Tuning a minibinder against an XRE family regulator

The target is an XRE family transcriptional regulator from Sphingobacteriaceae, possibly just one domain of the protein.

Target sequence: MAVHIGRIIYYLVKEKGLKAKAIADFVNVSQSSLFKIYKRESIDLDKLIRFSQLLNKNLFLYYLDEEPIKSMFGKEGQALQKQILELENEVALKNEKLKDMAEIIEAQKKIISLYEAKSDNNKKIKKKL

Starting minibinder, 64 residues: MTLKERIERKKSIFRELGAIAIRQGKMSEEEFAEIVEGVAEDGDPEFSEKVLQQAVDSMIDLLN

The predicted pose of the binder on its target:
């Protein structure tokens, strides 16, 4: 079994900056139960639904990539998984392009500021008292 | 500082915060004992430290 749902939930709630009391209240558990949930590899389905609502993310999808669940899907389910992987790769490529473009833009801004600095050096403005 | 030393320091801080919360009437001894059990180490000390840190943060929020 490769899915540790408690750890996944921990990192997702931390990424959102949620506080332990708010999480526990939303899921209808004590804070002590919440800390135990983080350490468990399994979770009750009703809690998984509540965490999915809290995080606005379908947490059931983490299990679809695991055997034997993966092999139990028909061709339609396998096609959806393949589409998800293709979209994730496309997002990663687009994020790299955005990073490259941001670096180019930053370099262009620096060049512009150097030209503006040279122009402003000859136009000194006296300070007001 | 080693991971083991960091965990022991956080456990000490956590126990002190618990004592303050109980003394101020913001938490019962039973409620604190339950949280102690919930954050207990489970064989992954690096992750256990992270969960303990969230509990420490929660205690600090309670006392503020």
């Amino acid at each position: 079994m490769a899915v540790h749902i408690g750890r996944i939930i921990y990192y997702l709630v931390k990424e959102k900056g949620l506080k332990a009391k708010a999480i526990a209240d939303f899921v209808n558990v004590s804070q002590s139960s919440l800390f135990k949930i983080y350490k468990r590899e399994s979770i009750d389905l009703d809690k998984l639904i509540r965490f999915s609502q809290l995080l606005n993310k379908n947490l059931f999808l983490y299990y679809l990539d695991e055997e034997p669940i993966k092999s139990m899907f028909g061709k339609e389910g396998q096609a959806l998984q393949k589409q998800i992987l293709e979209l994730e790769n496309e997002v990663a490529l687009k994020n790299e392009k955005l990073k490259d473009m941001a670096e180019i833009i930053e370099a262009q801004k620096k060049i512009i500021s150097l030209y503006e600095a040279k122009s402003d050096n000859n136009k000194k403005i006296k300070k007001k008292l | 500082m080693t991971l083991k030393e960091r965990i022991e320091r956080k456990k000490s801080i956590f126990r002190e915060l618990g004592a303050i919360a109980i003394r101020q009437g913001k938490m019962s001894e039973e409620e604190f004992a339950e949280i102690v059990e919930g954050v207990a180490e489970d064989g992954d000390p690096e992750f256990s430290e992270k969960v303990l840190q969230q509990a420490v943060d929660s205690m600090i929020d309670l006392l503020n």

The site on the target is mostly helical. It offers the aromatic rings of Tyr10, Tyr11, Phe35 and Tyr38, the positive charges of Arg7, Lys19, Lys21, Lys36 and Lys39, and also Ala20, Gln31, Ser32 and Leu34. The binder meets this surface with its second and third helices and the loop between them.

All structures and effects on binding here are computed by a predictive model, and none is measured. Each variant makes one or more swaps in the best binder so far, called the incumbent, and is compared with it. Swaps are carried forward only when a variant becomes the incumbent.

1. Problem: What does E41P do in the binder's loop? Solution: It brings a large predicted loss. The binder's Glu41 has no consistent contact with the target, yet with proline the model cannot place the binder reliably. Contacts do not explain this; proline's restricted backbone may disturb the shape of the loop.

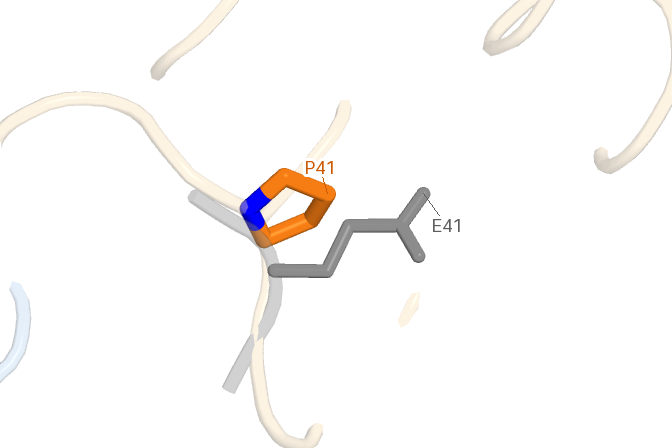
E41P overlaid on the earlier pose, with the old side chain gray and the new one orange; target residues, blue in close-ups, are too distant to appear here. These views use one predicted model apiece and draw its polar contacts as dashes; the text follows the consensus of the predictions, so the two can differ.

2. Problem: How does the binder fare with D44Y in the loop and F47W in the third helix? Solution: Predicted affinity falls sharply. In the incumbent, Asp44 forms a salt bridge with the target's Arg7, while Phe47 nestles among target residues Arg7, Tyr10, Tyr11 and Tyr38. The variant's pose is uncertain, and lost charge, added bulk or both could be responsible.

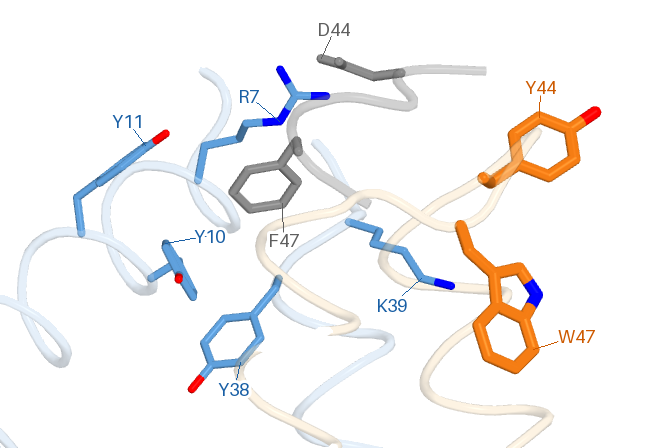
D44Y and F47W overlaid on the earlier pose, with target Arg7, Tyr10, Tyr11, Tyr38 and Lys39.

3. Problem: What if V39T, in the second helix, accompanies E41P? Solution: The pair is predicted to be harmful. Binder Val39 rests against target Phe35 before the swaps, and no dependable pose emerges afterward. The loss is smaller than with E41P alone, hinting that threonine offsets some of the damage.

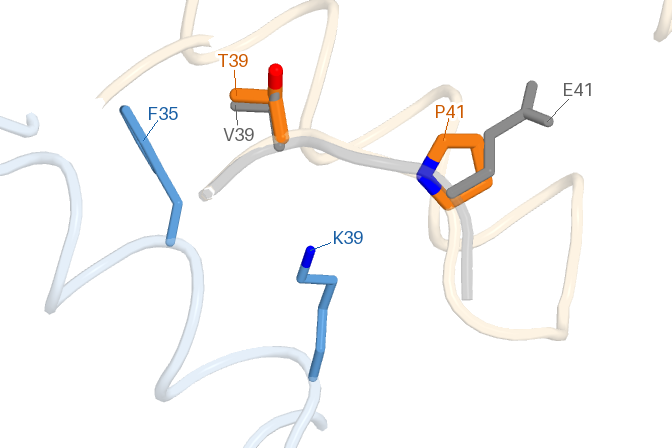
V39T and E41P on the earlier pose, with target Phe35 and Lys39.

4. Problem: What follows from E34I in the second helix with D44S in the loop? Solution: The variant is much less likely to bind, by the model. Binder Glu34 only grazes target Ser32, whereas binder Asp44 pairs with target Arg7. Neutral serine cannot make that salt bridge, which may explain the uncertain placement, though the isoleucine could contribute too.

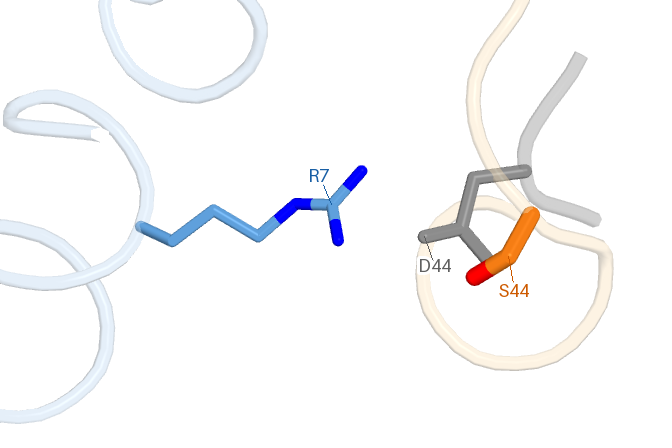
D44S on the earlier pose, beside target Arg7.

5. Problem: How does the loop swap D42G turn out? Solution: The predicted loss is large. The incumbent's Asp42 lies against target Lys39, and with glycine the model finds no convincing arrangement. Glycine removes a negative charge near a basic surface and makes the backbone more flexible, and either change might matter.

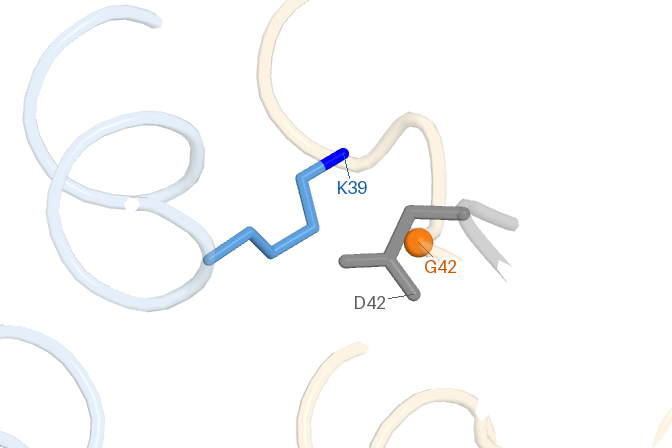
D42G on the earlier pose, beside target Lys39.

6. Problem: What is the effect of S58R in the third helix? Solution: It is predicted to be very harmful. Binder Ser58 makes a hydrogen bond to target Gln31, while the arginine variant has no trustworthy pose. A long, positive side chain probably fits poorly where a small hydroxyl serves, especially facing a site rich in lysine.

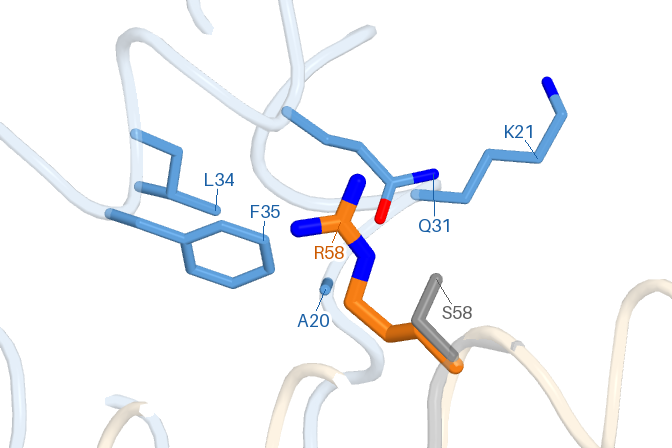
S58R on the earlier pose, with target Ala20, Lys21, Gln31, Leu34 and Phe35.

7. Problem: What happens when D44E and D61E lengthen acids in the loop and third helix? Solution: Predicted affinity drops steeply. The incumbent's Asp44 and Asp61 form salt bridges with target Arg7 and Lys19, respectively. Glutamate keeps the charge, yet the pose becomes doubtful, suggesting that reach and geometry matter at one or both positions.

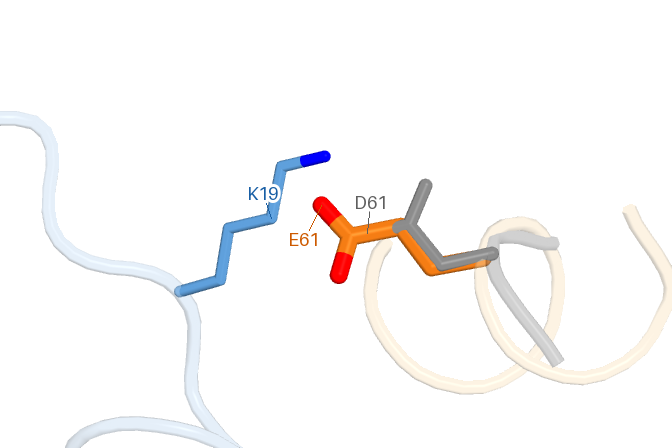
D61E on the earlier pose, beside target Lys19.

8. Problem: How do G38A and V39T fare together in the second helix? Solution: They give a predicted gain, and this variant becomes the incumbent. Binder Ala38 keeps the glycine's backbone hydrogen bond to target Lys39 and adds packing against target Ser32 and Lys36. Binder Thr39, similar in shape to valine, still touches target Phe35. Target Lys39 also gains contact with binder Val51 while slipping away from binder Asp42. Alanine may fill a small gap and steady the helix, but neither swap is tested alone.

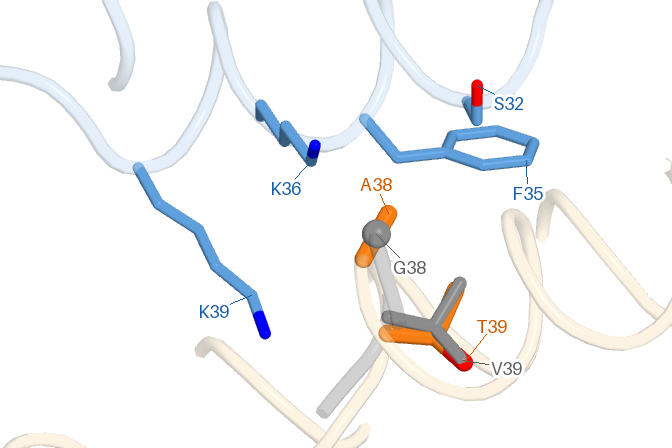
G38A and V39T, with the old binder overlaid on the new pose, near target Ser32, Phe35, Lys36 and Lys39.

9. Problem: What does D42G do in this new incumbent? Solution: Again there is a large predicted loss. Binder Asp42 now only brushes target Lys39, but glycine still leaves the placement unresolved. Direct packing therefore seems a poor explanation, and loop shape or longer-range charge attraction a likelier one.

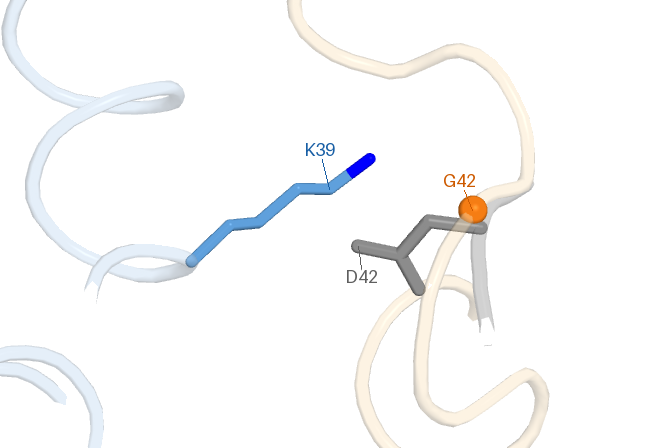
D42G beside target Lys39.

10. Problem: How does the third helix take Q54I? Solution: By the model, binding becomes far less likely. Binder Gln54 touches target Ala20, Phe35 and Tyr38, and hydrogen bonds to that tyrosine. Isoleucine trades Ala20 for target Tyr10 and cannot make the bond. Binder Phe47 and Lys50 also lose target Tyr11, and binder Val51 loses target Tyr38. The glutamine's amide may help align the whole helix.

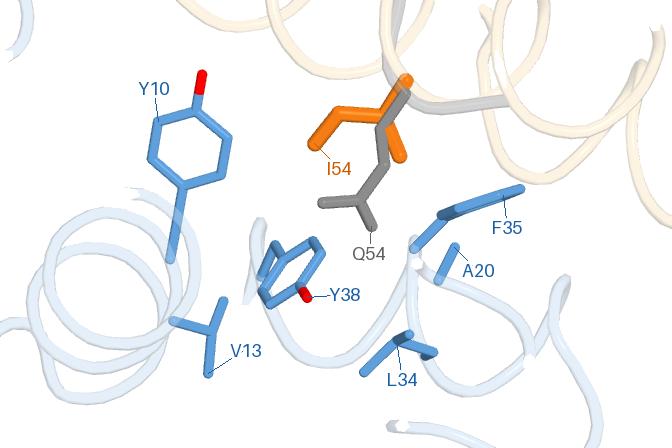
Q54I among target Tyr10, Val13, Ala20, Leu34, Phe35 and Tyr38.

11. Problem: What comes of F14L in the first helix with V36A in the second? Solution: Predicted affinity rises, and both swaps join the incumbent. Neither binder position touches the target consistently, before or after, so contacts do not account for the gain. The smaller side chains may adjust how the binder's own helices fit together.

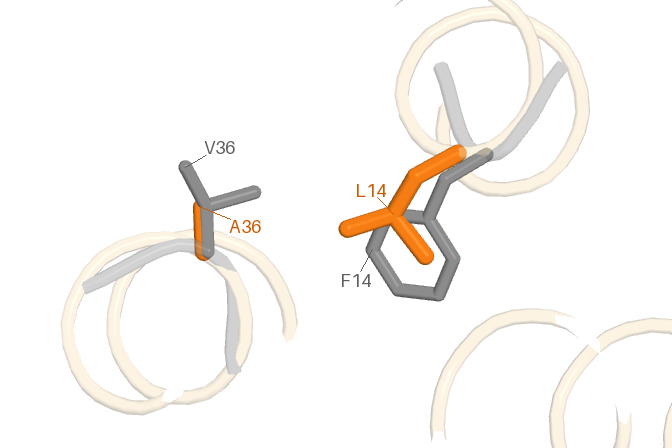
F14L and V36A, with no target residue near enough to draw.

12. Problem: What does I60E do in the third helix? Solution: It is predicted to be helpful and is carried forward. Neither isoleucine nor glutamate makes a lasting target contact here. Extra negative charge might suit the basic site, but no direct interaction confirms that idea.

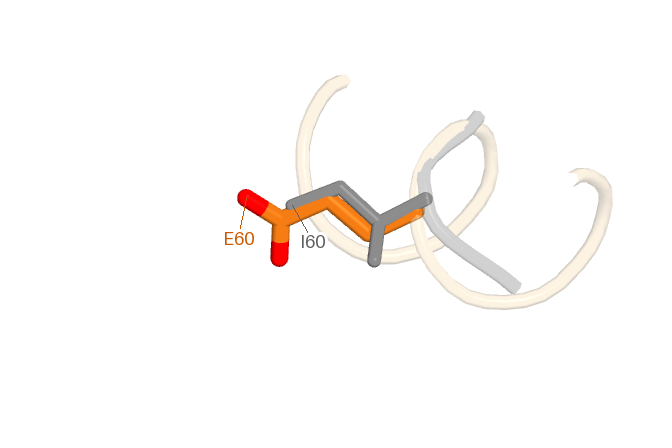
I60E, with no target residue within drawing range.

13. Problem: How does D42F in the loop combine with Q54M in the third helix? Solution: The result is a large predicted loss. Binder Phe42 skims target Lys39, much as aspartate does. Binder Met54 meets target Tyr10, Phe35 and Tyr38 but lacks glutamine's hydrogen bond and its contact with target Ala20. Binder Phe47 and Val51 also part from target Lys39 and Tyr38, respectively. The resemblance to Q54I suggests the amide matters, although D42F may share the blame.

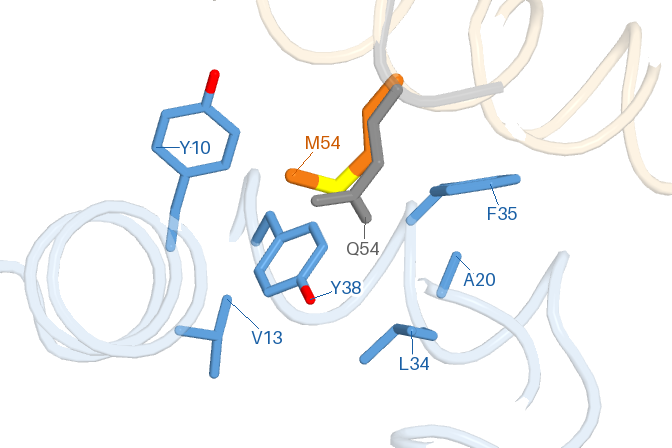
Q54M among target Tyr10, Val13, Ala20, Leu34, Phe35 and Tyr38.

14. Problem: What about I35H in the second helix with F47D in the third? Solution: Predicted affinity falls a long way. The incumbent's Ile35 covers target Ser32 and Phe35, and its Phe47 fits among target Arg7, Tyr10, Tyr11, Tyr38 and Lys39. The model cannot settle on a pose for the variant, plausibly because both swaps put polar groups where nonpolar surface is buried.

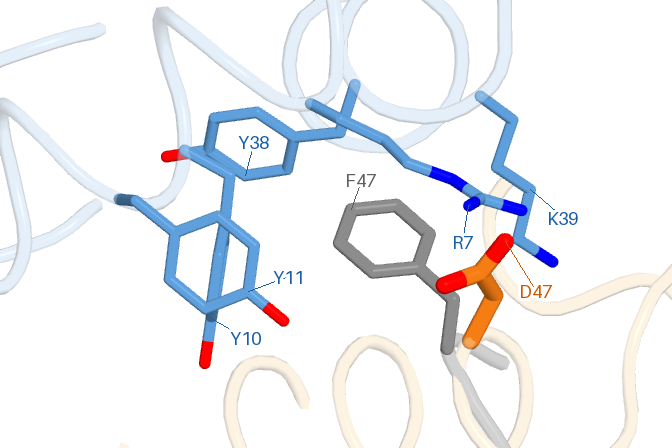
F47D on the earlier pose, with target Arg7, Tyr10, Tyr11, Tyr38 and Lys39.

15. Problem: What results from T39F in the second helix and V51D in the third? Solution: Together they are predicted to be strongly harmful. Binder Thr39 and Val51 both lean on target Phe35, and the valine also reaches target Tyr38 and Lys39. The new pose is unreliable. Phenylalanine could crowd this patch, and burying aspartate would mean stripping water from a charge.

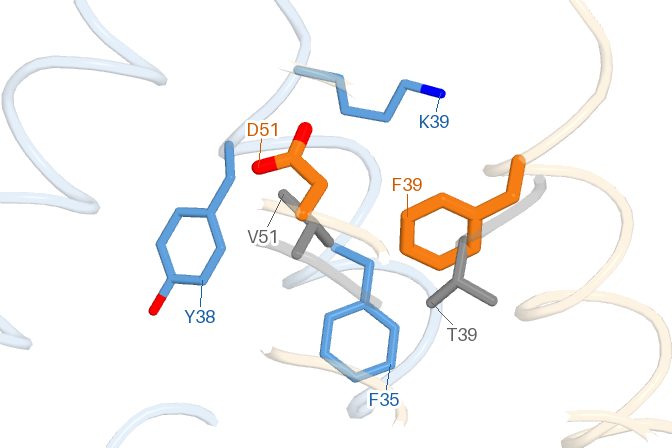
T39F and V51D with target Phe35, Tyr38 and Lys39.

16. Problem: How do A38W in the second helix and F47E in the third perform? Solution: The model rates the variant far less likely to bind and leaves its position uncertain. Binder Ala38 sits close to target Ser32 and Lys36, where tryptophan may lack room. Glutamate at binder position 47 complements nearby positive charges, but gives up the ring that lies against the target's tyrosines. Either swap could cause the loss.

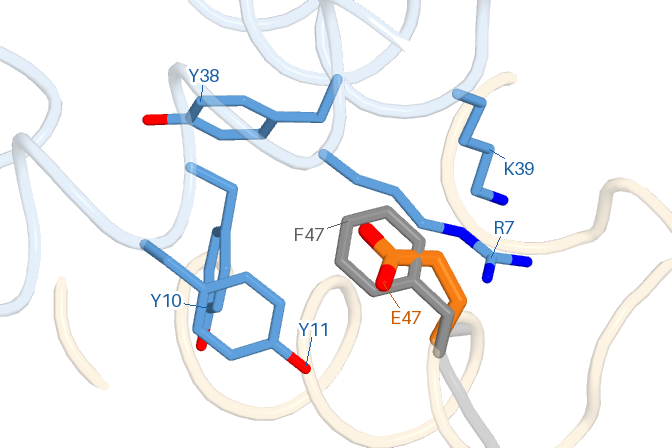
F47E on the earlier pose, with target Arg7, Tyr10, Tyr11, Tyr38 and Lys39.

17. Problem: What happens when F47Y adds a hydroxyl in the third helix? Solution: A large predicted loss follows. Binder Tyr47 retains packing with target Arg7, Tyr10, Tyr38 and Lys39 and gains a hydrogen bond to the backbone of Tyr38, but loses target Tyr11. Accommodating the hydroxyl may shift the ring or cost more in lost hydration than the new bond repays.

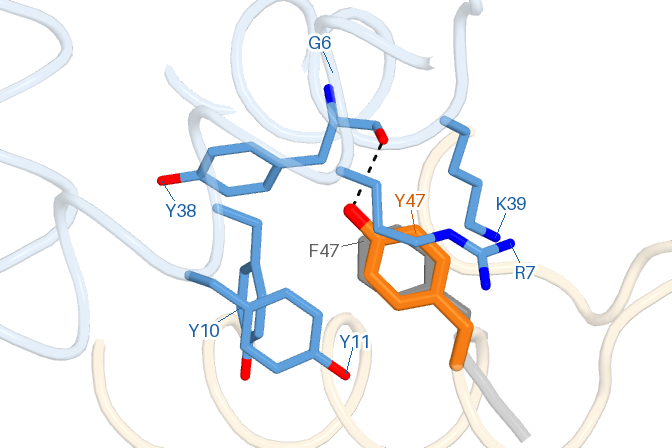
F47Y among target Gly6, Arg7, Tyr10, Tyr11, Tyr38 and Lys39.

18. Problem: What is the effect of D44K in the loop? Solution: Predicted affinity falls sharply. The salt bridge from binder Asp44 to target Arg7 gives way to neighboring positive charges, and binder Phe47 loses touch with target Lys39. This lone swap supports the inference that charge pairing matters here, though repulsion probably adds its own cost.

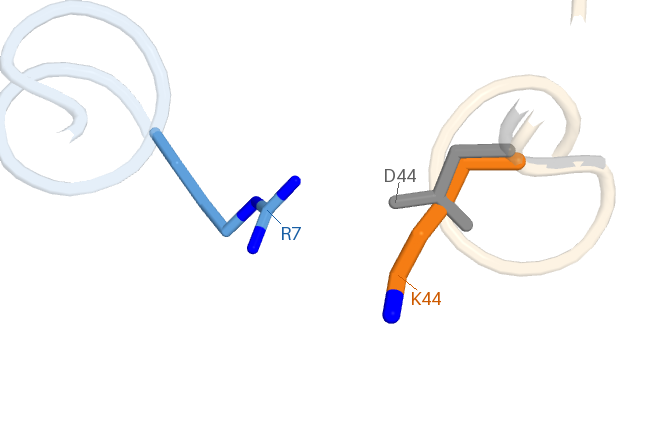
D44K beside target Arg7.

19. Problem: How does K50H fare in the third helix? Solution: It is predicted to be harmless but no real help, so the incumbent stays. Binder Lys50 lies along target Tyr10 and Tyr11. Histidine keeps the Tyr10 contact and adds a hydrogen bond there, perhaps balancing the loss of Tyr11.

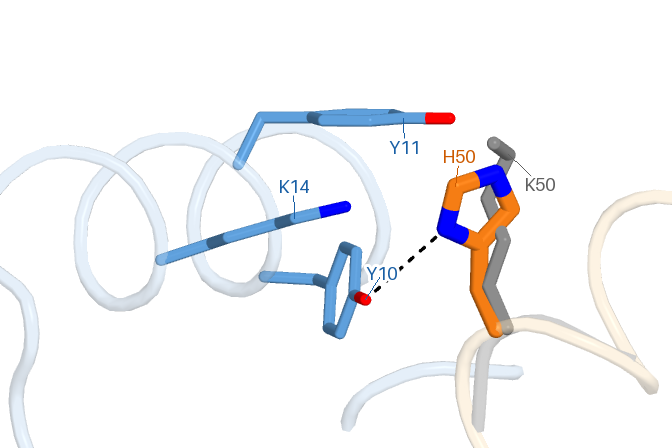
K50H with target Tyr10, Tyr11 and Lys14.

The best design overall is variant 12, which carries F14L, V36A, G38A, V39T and I60E. It shows a large predicted gain over the start, and the model is confident of its interface.

Final sequence: MTLKERIERKKSILRELGAIAIRQGKMSEEEFAEIAEATAEDGDPEFSEKVLQQAVDSMEDLLN

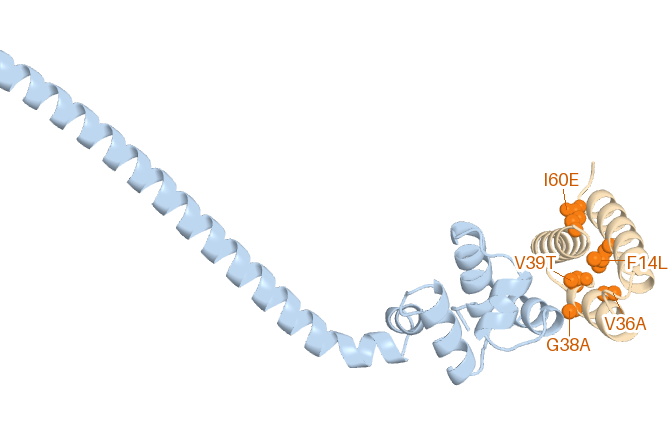
The whole final complex, with the target pale blue, the binder pale orange and side chains that differ from the start as orange spheres.

The predictions favor a binder that covers the target's aromatic rings with closely fitting side chains. Binder position 47 prefers phenylalanine, and even tyrosine is a poor substitute. Binder Ile35, Thr39, Val51 and Ala55 surround target Phe35 with uncharged groups of modest size, while binder Ala38 fits against target Ser32 and Lys36. Binder position 50 accepts lysine or histidine.

Around that core, the favored design pairs binder Asp44 with target Arg7 and binder Asp61 with target Lys19. Its Gln54 and Ser58 hydrogen bond to target Tyr38 and Gln31, and the backbones of its Ala38 and Ala40 hold target Lys39. Swaps away from the interface can also raise predicted affinity.

In the binder, the predictions argue most clearly against proline at 41, glycine at 42, lysine at 44, tyrosine at 47, isoleucine at 54 and arginine at 58. Paired swaps suggest, less certainly, avoiding longer acids at the salt bridges, bulky rings at 38 and 39, and charges at 47 and 51.